The target is an acylphosphatase, a small enzyme that hydrolyzes acyl phosphates, from a bacterium of the candidate phyla. Its site comprises several β-strands and the loop that follows them near the C-terminus. The binder is a nanobody of 113 residues, numbered sequentially along the chain rather than by an antibody scheme.

Target sequence: MAMAKARAIVRITGEVQGVGFRNFTVRKARPLGLSGYVQNLRDGSVRAEIEGERDQIEKLLEILKTEGPGQIENLEVIWSDYLDEFTGFGIQM

Starting nanobody: QVQLQESGGGLVQAGGSLRLSCAASGNPFDLNVMGWYRQAPGKEREFVAAISLSGFTKYADSVKGRFTISRDNAKNTVYLQMNSLKPEDTAVYYCASGGPRYWGQGTQVTVSS

Modelled complex:
Amino acid sequence: MAMAKARAIVRITGEVQGVGFRNFTVRKARPLGLSGYVQNLRDGSVRAEIEGERDQIEKLLEILKTEGPGQIENLEVIWSDYLDEFTGFGIQM
Amino acid sequence: QVQLQESGGGLVQAGGSLRLSCAASGNPFDLNVMGWYRQAPGKEREFVAAISLSGFTKYADSVKGRFTISRDNAKNTVYLQMNSLKPEDTAVYYCASGGPRYWGQGTQVTVSS
């Protein structure tokens, strides 16, 4: 059975800007069939909005925690309804 | 702490229009996807519309073409413009955010025939 589609709103704090984190996220998200974006915020954190199969989003988040460049201090997630907003996954400036 | 306050409900004749507002405050992370839900007497609360941070919208089939959700990020306010109202739109309308995780107290909309 197909897994439920979901949306994750993610905020990541720590040493996560200027270390290749956004590019890493894009490279890992696309093969998982995920759509959305990753963006550096002015306060030094990173925001992502990710849509796709729930289990694939969870896999991406685990990859970021264990294999991502830099140092994550905290990764917060709000799960939301799937809106089908995005057609690919990229960096948002 | 998130606070959501709806306003703009009331009594309106079928075919009429009404505009709901939701004043929101709290951590921007919790005020990302915002939405409207409604609950008619004896029924489950149901999805009406949602708007993403970027302004992308989604609607329940029953309101598509008649209702428009919008947001004003400068005012932290979300709106629901309801046109061509029908008696079946009668319900308490709730503003929601965070998944939804947070809810307002609701505003009554009554559409008479």
């Amino acid at each position: 059975m197909a897994m439920a589609k979901a949306r994750a709103i993610v905020r990541i704090t720590g040493e996560v800007q200027g270390v290749g984190f956004r590019n890493f996220t894009v490279r890992k998200a696309r093969p998982l069939g995920l759509s959305g974006y990753v963006q550096n915020l002015r306060d030094g954190s990173v925001r992502a909005e990710i849509e796709g199969e729930r289990d694939q989003i969870e896999k991406l988040l685990e990859i970021l925690k264990t294999e991502g460049p830099g140092q994550i201090e905290n990764l917060e997630v709000i799960w939301s309804d799937y809106l089908d907003e995005f057609t690919g996954f990229g960096i948002q400036m | 702490q998130v606070q959501l306050q709806e306003s703009g409900g009331g009594l309106v004749q079928a075919g009429g229009s009404l505009r709901l507002s939701c004043a929101a405050s709290g951590n921007p992370f919790d005020l990302n996807v915002m939405g409207w839900y409604r609950q008619a007497p004896g029924k489950e609360r149901e999805f009406v519309a949602a708007i993403s941070l970027s302004g992308f919208t989604k609607y329940a089939d029953s309101v598509k073409g008649r209702f428009t959700i919008s947001r004003d990020n400068a005012k932290n306010t979300v709106y629901l413009q309801m046109n061509s109202l029908k008696p079946e739109d009668t319900a308490v309308y709730y503003c929601a955010s965070g998944g939804p995780r947070y809810w307002g107290q609701g505003t009554q909309v009554t559409v008479s025939s």

All structures and binding outcomes here are computed, and none has been measured. In the starting model, the binder's CDR1 lies against the strands, with F29 and N32 on target I9 and V33 on target R7 and L83. CDR2 meets the loop: binder S52 and S54 hydrogen-bond to target E85, while binder F56 and K58 rest on target L83. Each variant mutates the best design so far and is compared with it.

The first variant combines V33S in CDR1, F56G in CDR2 and G98L in CDR3. V33 packs against target R7 and L83, F56 covers target L83, D84 and E85, and G98 grazes target I78. The model says these mutations greatly weaken the interface. S33 and G56 keep only glancing contacts, and binder F29 loses its packing on target I9, V10 and E76. CDR3 gains a backbone hydrogen bond from L98 to target S80 and a salt bridge from R101 to target D81, but these apparently cannot make up for the lost nonpolar contact. The starting design stays.

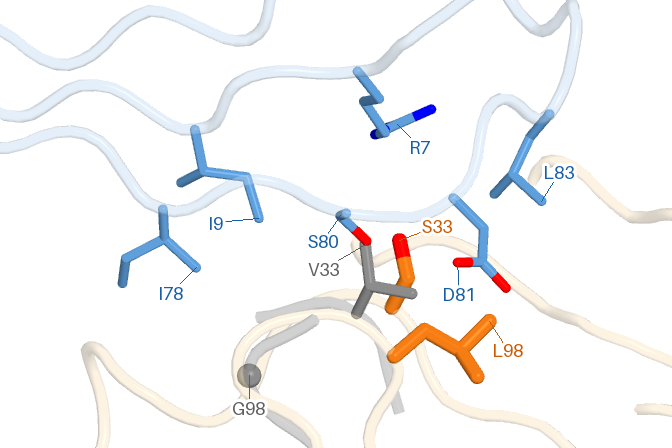
V33S and G98L near target R7, I78, S80 and L83, with old side chains in gray, new ones in orange and target residues in blue. Here and below, any dashes link polar atoms that lie close in one sampled model; some don't hold up in repeat predictions, and the text doesn't count them.

Next come F29M and D30N in CDR1, with L53V in CDR2. F29 lies across target I9, V10, R11 and E76 through I78, whereas D30 only brushes target I78, and L53 target R47 and E49. The predicted outcome is a less stable complex. The binder adopts a different pose, in which M29 and N30 have no lasting contact and V53 just reaches target E76. Losing the aromatic ring is a plausible cause, though its effect cannot be separated from the others. All three are dropped.

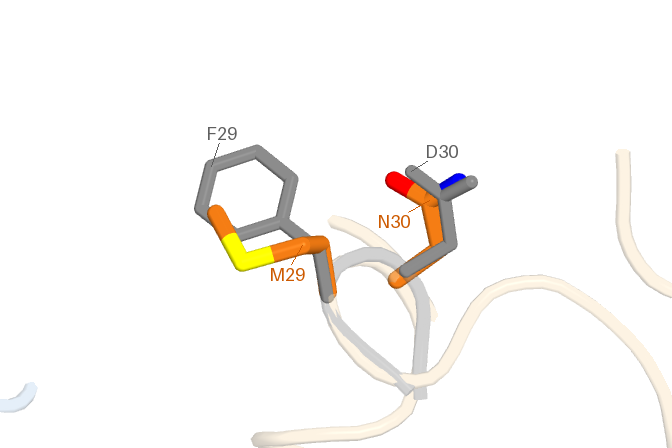
F29M and D30N, with the old binder laid onto the new pose and no target residue close enough to draw.

Another variant pairs N32L in CDR1 with F56G. N32 touches target I9, and F56 spans target L83 through E85. Were the binder to take on both, the expected result would be better binding. L32 packs on target R47 as well as I9, probably because leucine suits the isoleucine and the aliphatic stem of the arginine better than a polar amide does. Near the loop, G56 makes little contact, binder V33 leaves target L83, and binder K58 loses its hydrogen bond to the target Y82 backbone. The contacts point to leucine as the benefit, without proving it. Both mutations enter the best design so far.

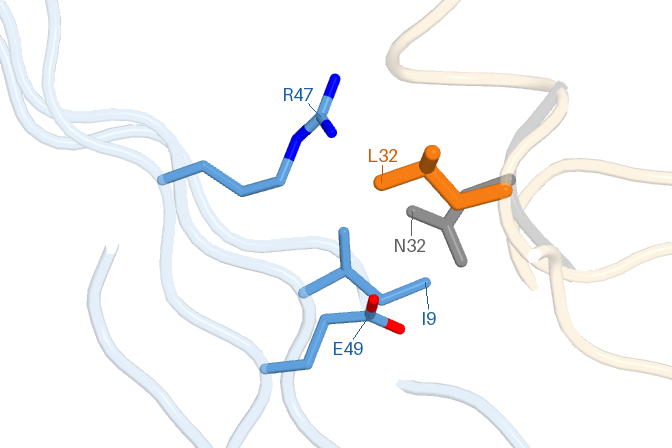
N32L beside target I9, R47 and E49.

L32G then removes the side chain that sits on target I9 and R47. According to the model, the interface becomes much weaker. G32 has no persistent contact with the target. Since nothing else is mutated, leucine evidently matters here, most likely by covering this patch, although glycine may also loosen CDR1. L32 is kept.

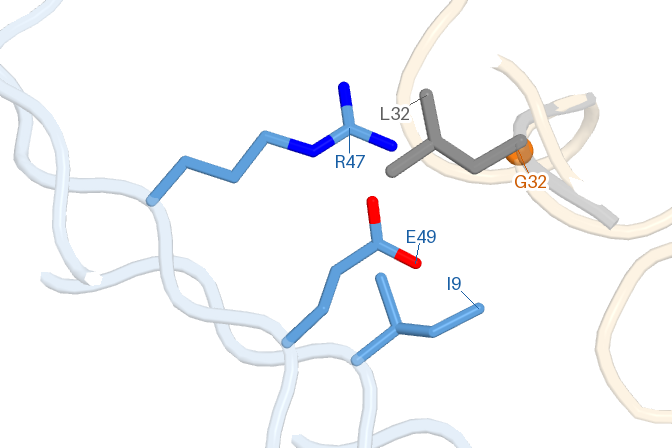
L32G beside target I9, R47 and E49.

F29W and L32F enlarge two CDR1 side chains together. F29 contacts target I9, V10, R11, E76 and I78, and L32 contacts target I9 and R47. The computed outcome is a complex of about the same stability. W29 keeps target I9 and R11 but exchanges its other partners for L41 and R47, while F32 extends to target E49. Binder V33 moves from target I9 to S80. The contacts seem to be redistributed without net gain, and the pair is not adopted.

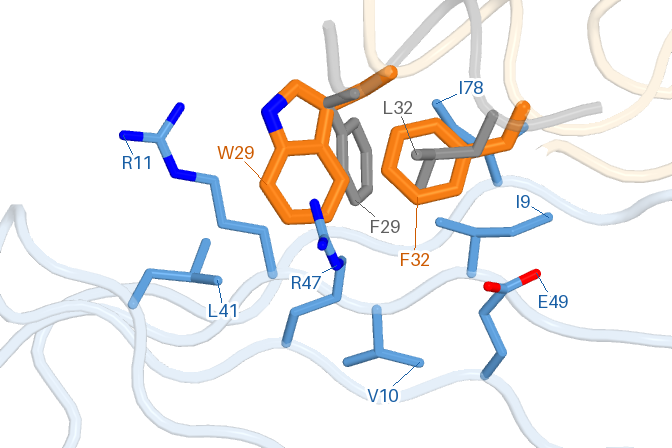
F29W and L32F among target I9, R11, L41, R47 and E49.

The next variant carries L32W and G98I, replacing the leucine on target I9 and R47 and the CDR3 glycine that skims target I78. With these mutations, a large loss of binding is predicted. The model cannot place the binder with confidence, so there are no new contacts to interpret. Either the indole or the branched isoleucine could be too bulky for its position. Neither is retained.

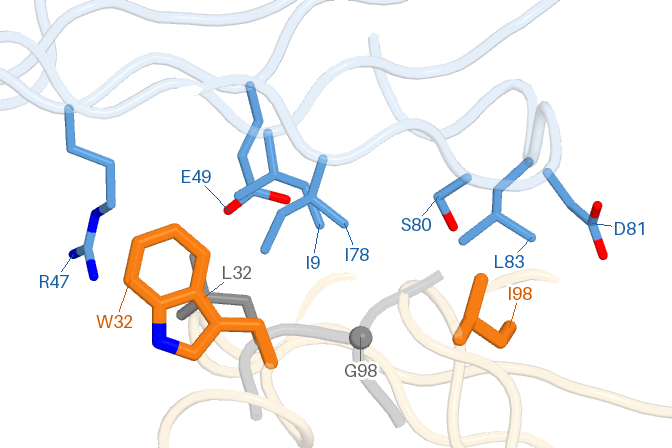
L32W and G98I with target I9, R47, E49, I78 and S80.

L32F is now made alone, again at the leucine that packs on target I9 and R47. The model finds that it weakens the interface. As before, F32 adds target E49, and binder V33 trades target I9 for S80. The ring may displace its neighbor and fit less well than leucine despite reaching farther. Because the same mutation is neutral alongside F29W, the tryptophan may offset its cost in that pair. Leucine stays.

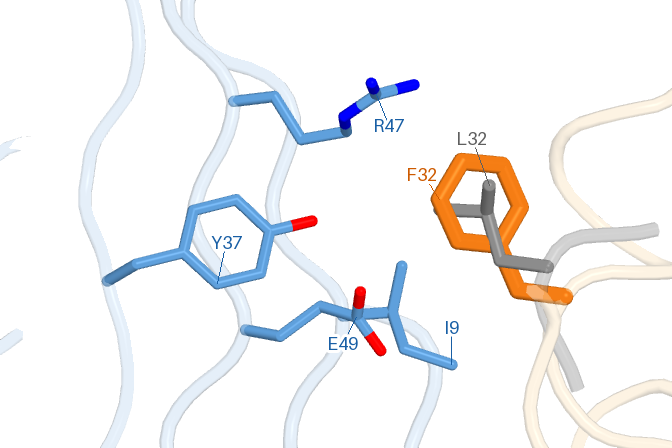
L32F beside target I9, R47 and E49.

G99L adds a side chain in CDR3, where the glycine lightly touches target I78 through D81. The predicted outcome is a strongly destabilized complex. Yet L99 packs on target W79 and S80 and forms a backbone-to-backbone hydrogen bond with W79, and binder R101 makes a salt bridge with target D81. These contacts do not explain the loss; perhaps accommodating leucine strains the short CDR3. The mutation is discarded.

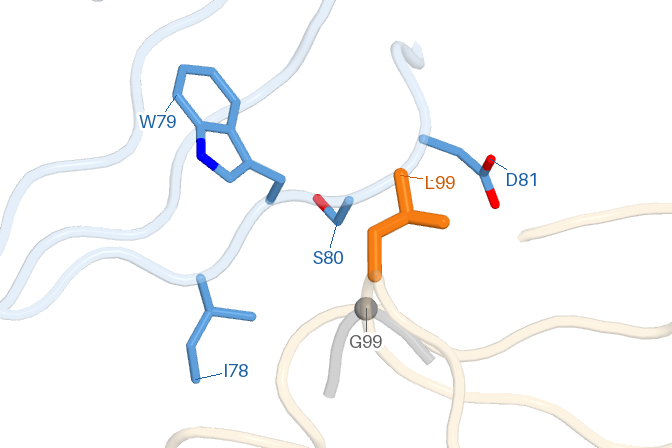
G99L along target I78, W79, S80 and D81.

K58D and G99T follow. K58, in CDR2, rests on target L83, and G99 lies loosely along target I78 through D81. Were the binder to take on this pair, predicted binding would fall sharply. No reliable pose emerges. Aspartate would bring a negative charge toward a loop already bearing target D81, D84 and E85, and the β-branched threonine could constrain CDR3, but either may be responsible. The best design so far is unchanged.

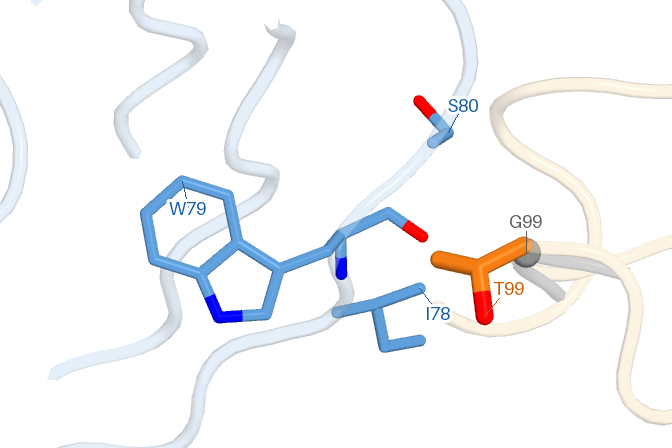
G99T near target I78, W79 and S80, with the variant laid onto the earlier design's pose.

I51W alters a CDR2 residue that makes only marginal contact with target L83. The model indicates a much weaker interface and gives no dependable placement for the binder. In nanobodies this side chain usually points into the domain and supports CDR2, so tryptophan may distort the binder itself. I51 remains.

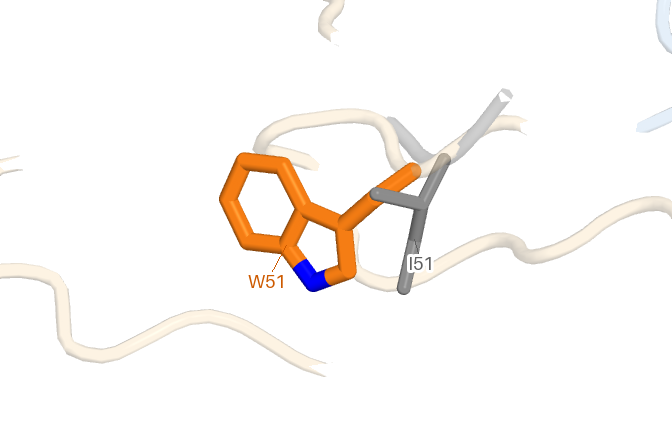
I51W, with no target residue close enough to draw.

S52M and L53Y change adjacent CDR2 positions. S52 hydrogen-bonds to target E85, while L53 has no consistent partner in this design. The computed outcome is a far less stable complex, with an uncertain pose. Methionine cannot replace the hydroxyl's bond to the carboxylate, and both new side chains add bulk, so there is more than one possible cause. Both are set aside.

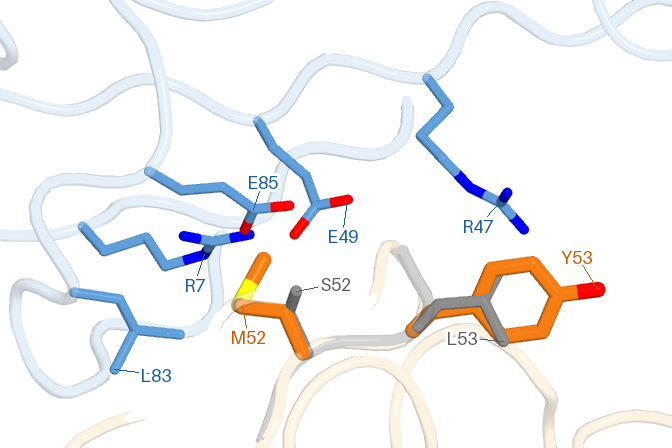
S52M and L53Y near target R7, R47, E49 and E85, with the variant laid onto the earlier design's pose.

S52K, on its own, puts a positive charge in place of the serine bonded to target E85. Were the binder to adopt it, the expected result would be a major loss of binding. Again the model settles on no trustworthy pose. Lysine could in principle pair with glutamate, but it is probably too long for a gap that serine bridges, and target R7 nearby may repel it. Serine is kept.

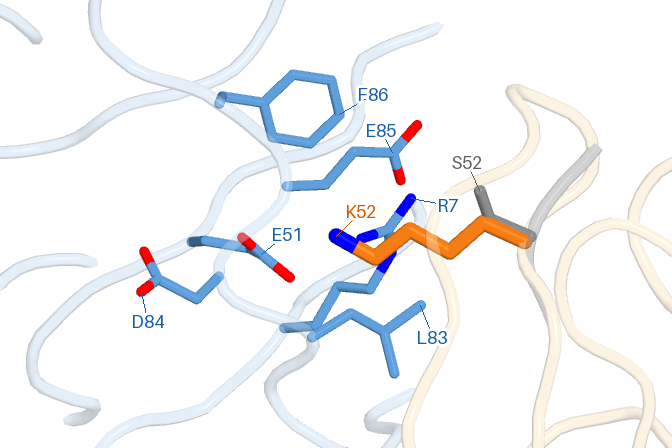
S52K near target R7, L83 and E85, with the variant laid onto the earlier design's pose.

P100H changes a CDR3 proline that has no regular contact with the target. The model says this mutation strengthens the interface. H100 forms a hydrogen bond with target D81. Proline has no donor to offer an aspartate, so the new bond is the likely source of the gain, possibly helped by a less restricted backbone. H100 joins L32 and G56 in the best design so far.

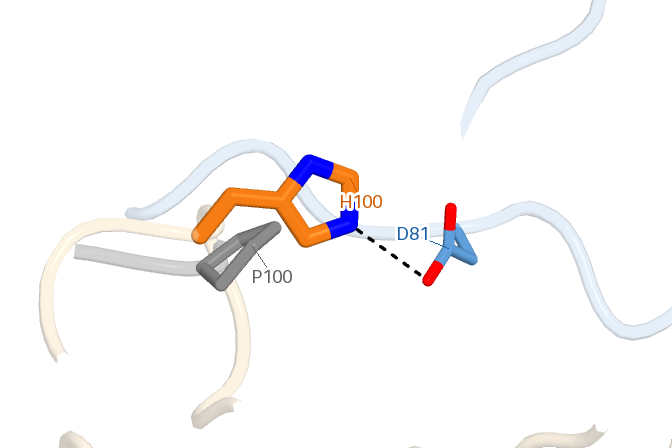
P100H beside target D81.

V33I adds one methylene group to the CDR1 valine, which in this design packs on target R7 and I9. The predicted outcome is a destabilized complex. I33 touches the same residues, so the contacts offer no clear explanation. Valine may already fill the available space, and it is retained.

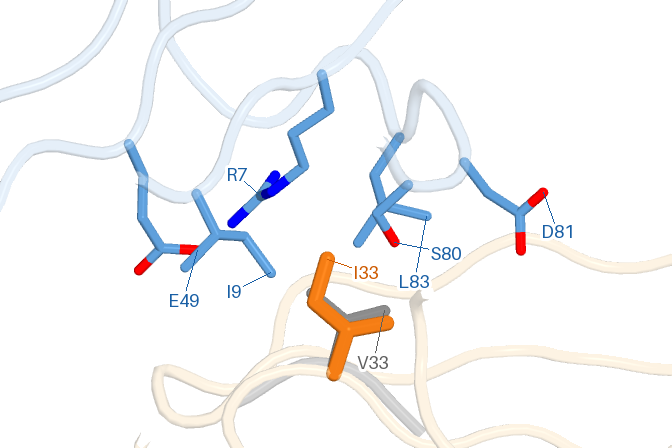
V33I among target R7, I9, E49 and L83.

The next variant changes all three CDRs with F29Y, G56F and G99S. F29 lies on target I9, V10, R11, E76 and I78; G56 grazes target L83 and E85; and G99 grazes target I78 through S80. Taken together, the mutations are predicted to improve binding. Y29 now packs on target I9, R11 and R47, where an aromatic ring with a polar tip may suit a hydrophobic patch flanked by arginines. The restored F56 covers target L83 through E85, binder V33 returns to L83, and binder K58 regains its bond to the target Y82 backbone. S99 still makes only light contact, but its neighbor G98 gains a backbone-to-backbone hydrogen bond with target D81. No single mutation can claim the credit, and all three are carried forward.

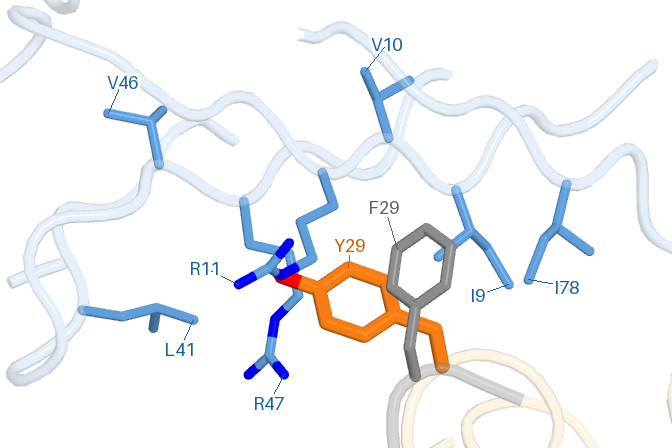
F29Y among target I9, R11, L41 and R47.

Y29P, V33I and S99F are then combined. Y29 contacts target I9, R11 and R47, V33 contacts target R7 and L83, and S99 sits loosely by target I78 through S80. In the model the interface is greatly weakened, and the binder's position becomes uncertain. Each mutation is suspect: proline removes the aromatic ring, isoleucine has already fared worse at 33, and phenylalanine is bulky, like the earlier leucine at 99. None is kept.

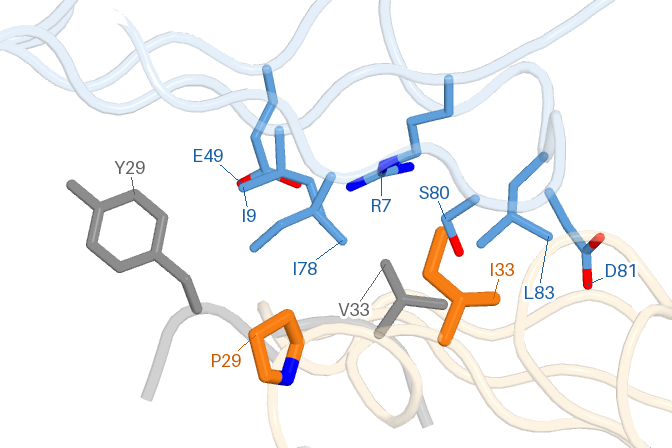
V33I and Y29P with target R7, I9, I78 and L83.

Another variant brings together Y29L, S52G and G98P. Y29 rests on target I9, R11 and R47, S52 bonds to target E85, and G98 bonds through its backbone to target D81. The computed outcome is a severely destabilized complex. The pose shifts, leaving L29 without a stable partner and G52 just brushing target L83. P98 packs on target D81 but loses the hydrogen bond, as does the binder's framework residue Y37, and binder L32 comes off target I9. New contacts from binder L31 to target I78 and from binder V33 to target S80 and D81 apparently cannot replace anchors lost in all three CDRs. The variant is dropped.

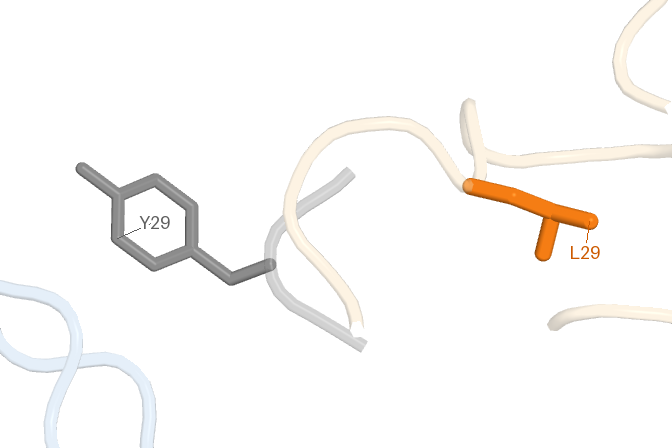
Y29L, with the old binder laid onto the new pose and no target residue close enough to draw.

S52K is now tested in the design containing Y29, F56, S99 and H100, where the serine still bonds to target E85. Were the binder to take it on, predicted binding would drop steeply. Once more no credible pose is found. The same result in two backgrounds suggests that this position needs a short hydrogen-bond donor, and that opposite charge is no substitute. S52 stays.

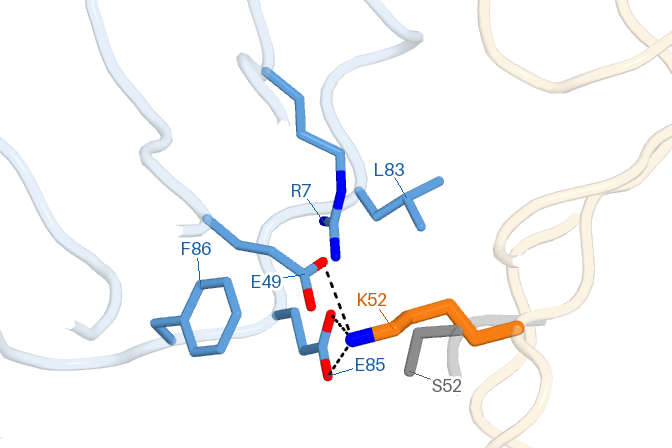
S52K near target R7, E49, L83 and E85.

F56L replaces the CDR2 ring that lies over target L83, D84 and E85. The model says the interface is weakened. L56 keeps target L83 and E85 but no longer packs on D84, so a broad, flat ring probably covers the loop better than a branched aliphatic chain. This supports a contribution from phenylalanine in the current design, although glycine was tolerated in an earlier one. F56 is retained.

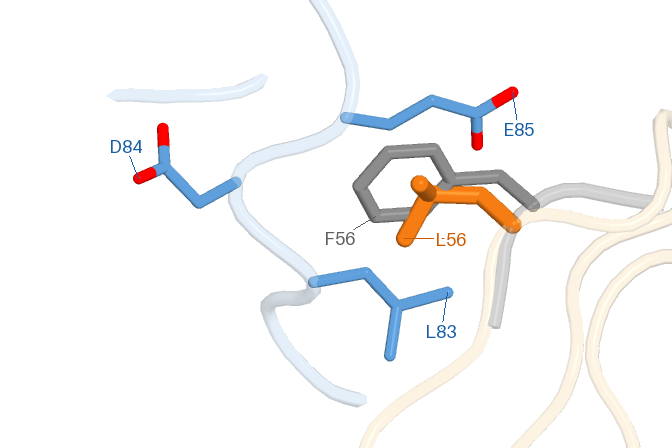
F56L against target L83, D84 and E85.

The best design overall is therefore the one formed by F29Y, G56F and G99S. With position 56 back to phenylalanine, it differs from the start by F29Y, N32L, G99S and P100H. It is predicted to bind far better than the starting nanobody, and its interface is modelled with confidence.

Final nanobody: QVQLQESGGGLVQAGGSLRLSCAASGNPYDLLVMGWYRQAPGKEREFVAAISLSGFTKYADSVKGRFTISRDNAKNTVYLQMNSLKPEDTAVYYCASGSHRYWGQGTQVTVSS

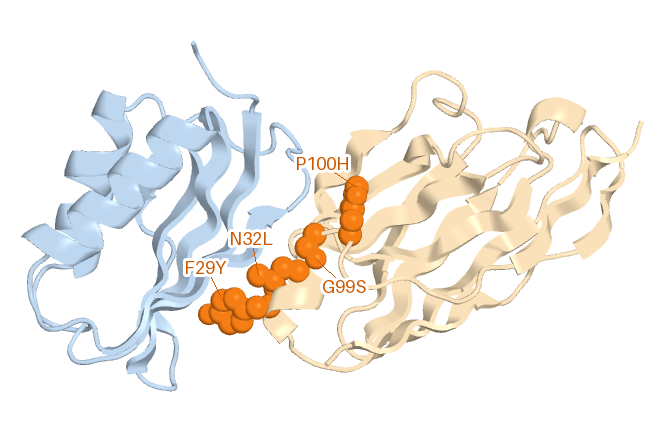
The whole final complex, with the target in pale blue, the binder in pale orange and side chains that differ from the start as orange spheres.

The predictions favor a binder that holds both the strands and the acidic loop. On the strands, target I9, R11 and R47 are best served by an aromatic residue at binder position 29 and leucine at 32, while valine at 33 fits between target R7 and L83. On the loop, the favored arrangement has serines at 52 and 54 bonding to target E85, phenylalanine at 56 covering L83 through E85, and lysine at 58 reaching the target Y82 backbone. Target D81 takes hydrogen bonds from binder H100, Y37 and the G98 backbone.

The predictions disfavor glycine or phenylalanine alone at 32, isoleucine at 33, tryptophan at 51, lysine at 52 and leucine at 56 or 99. On the weaker evidence of combined mutations, they also favor keeping a ring at 29, glycine at 98 and a small residue at 99, and avoiding an acid at 58. Added bulk or extra contacts alone do not raise predicted binding, which favors closely fitted nonpolar side chains on the strands and well-placed hydrogen-bond donors at the loop's carboxylates.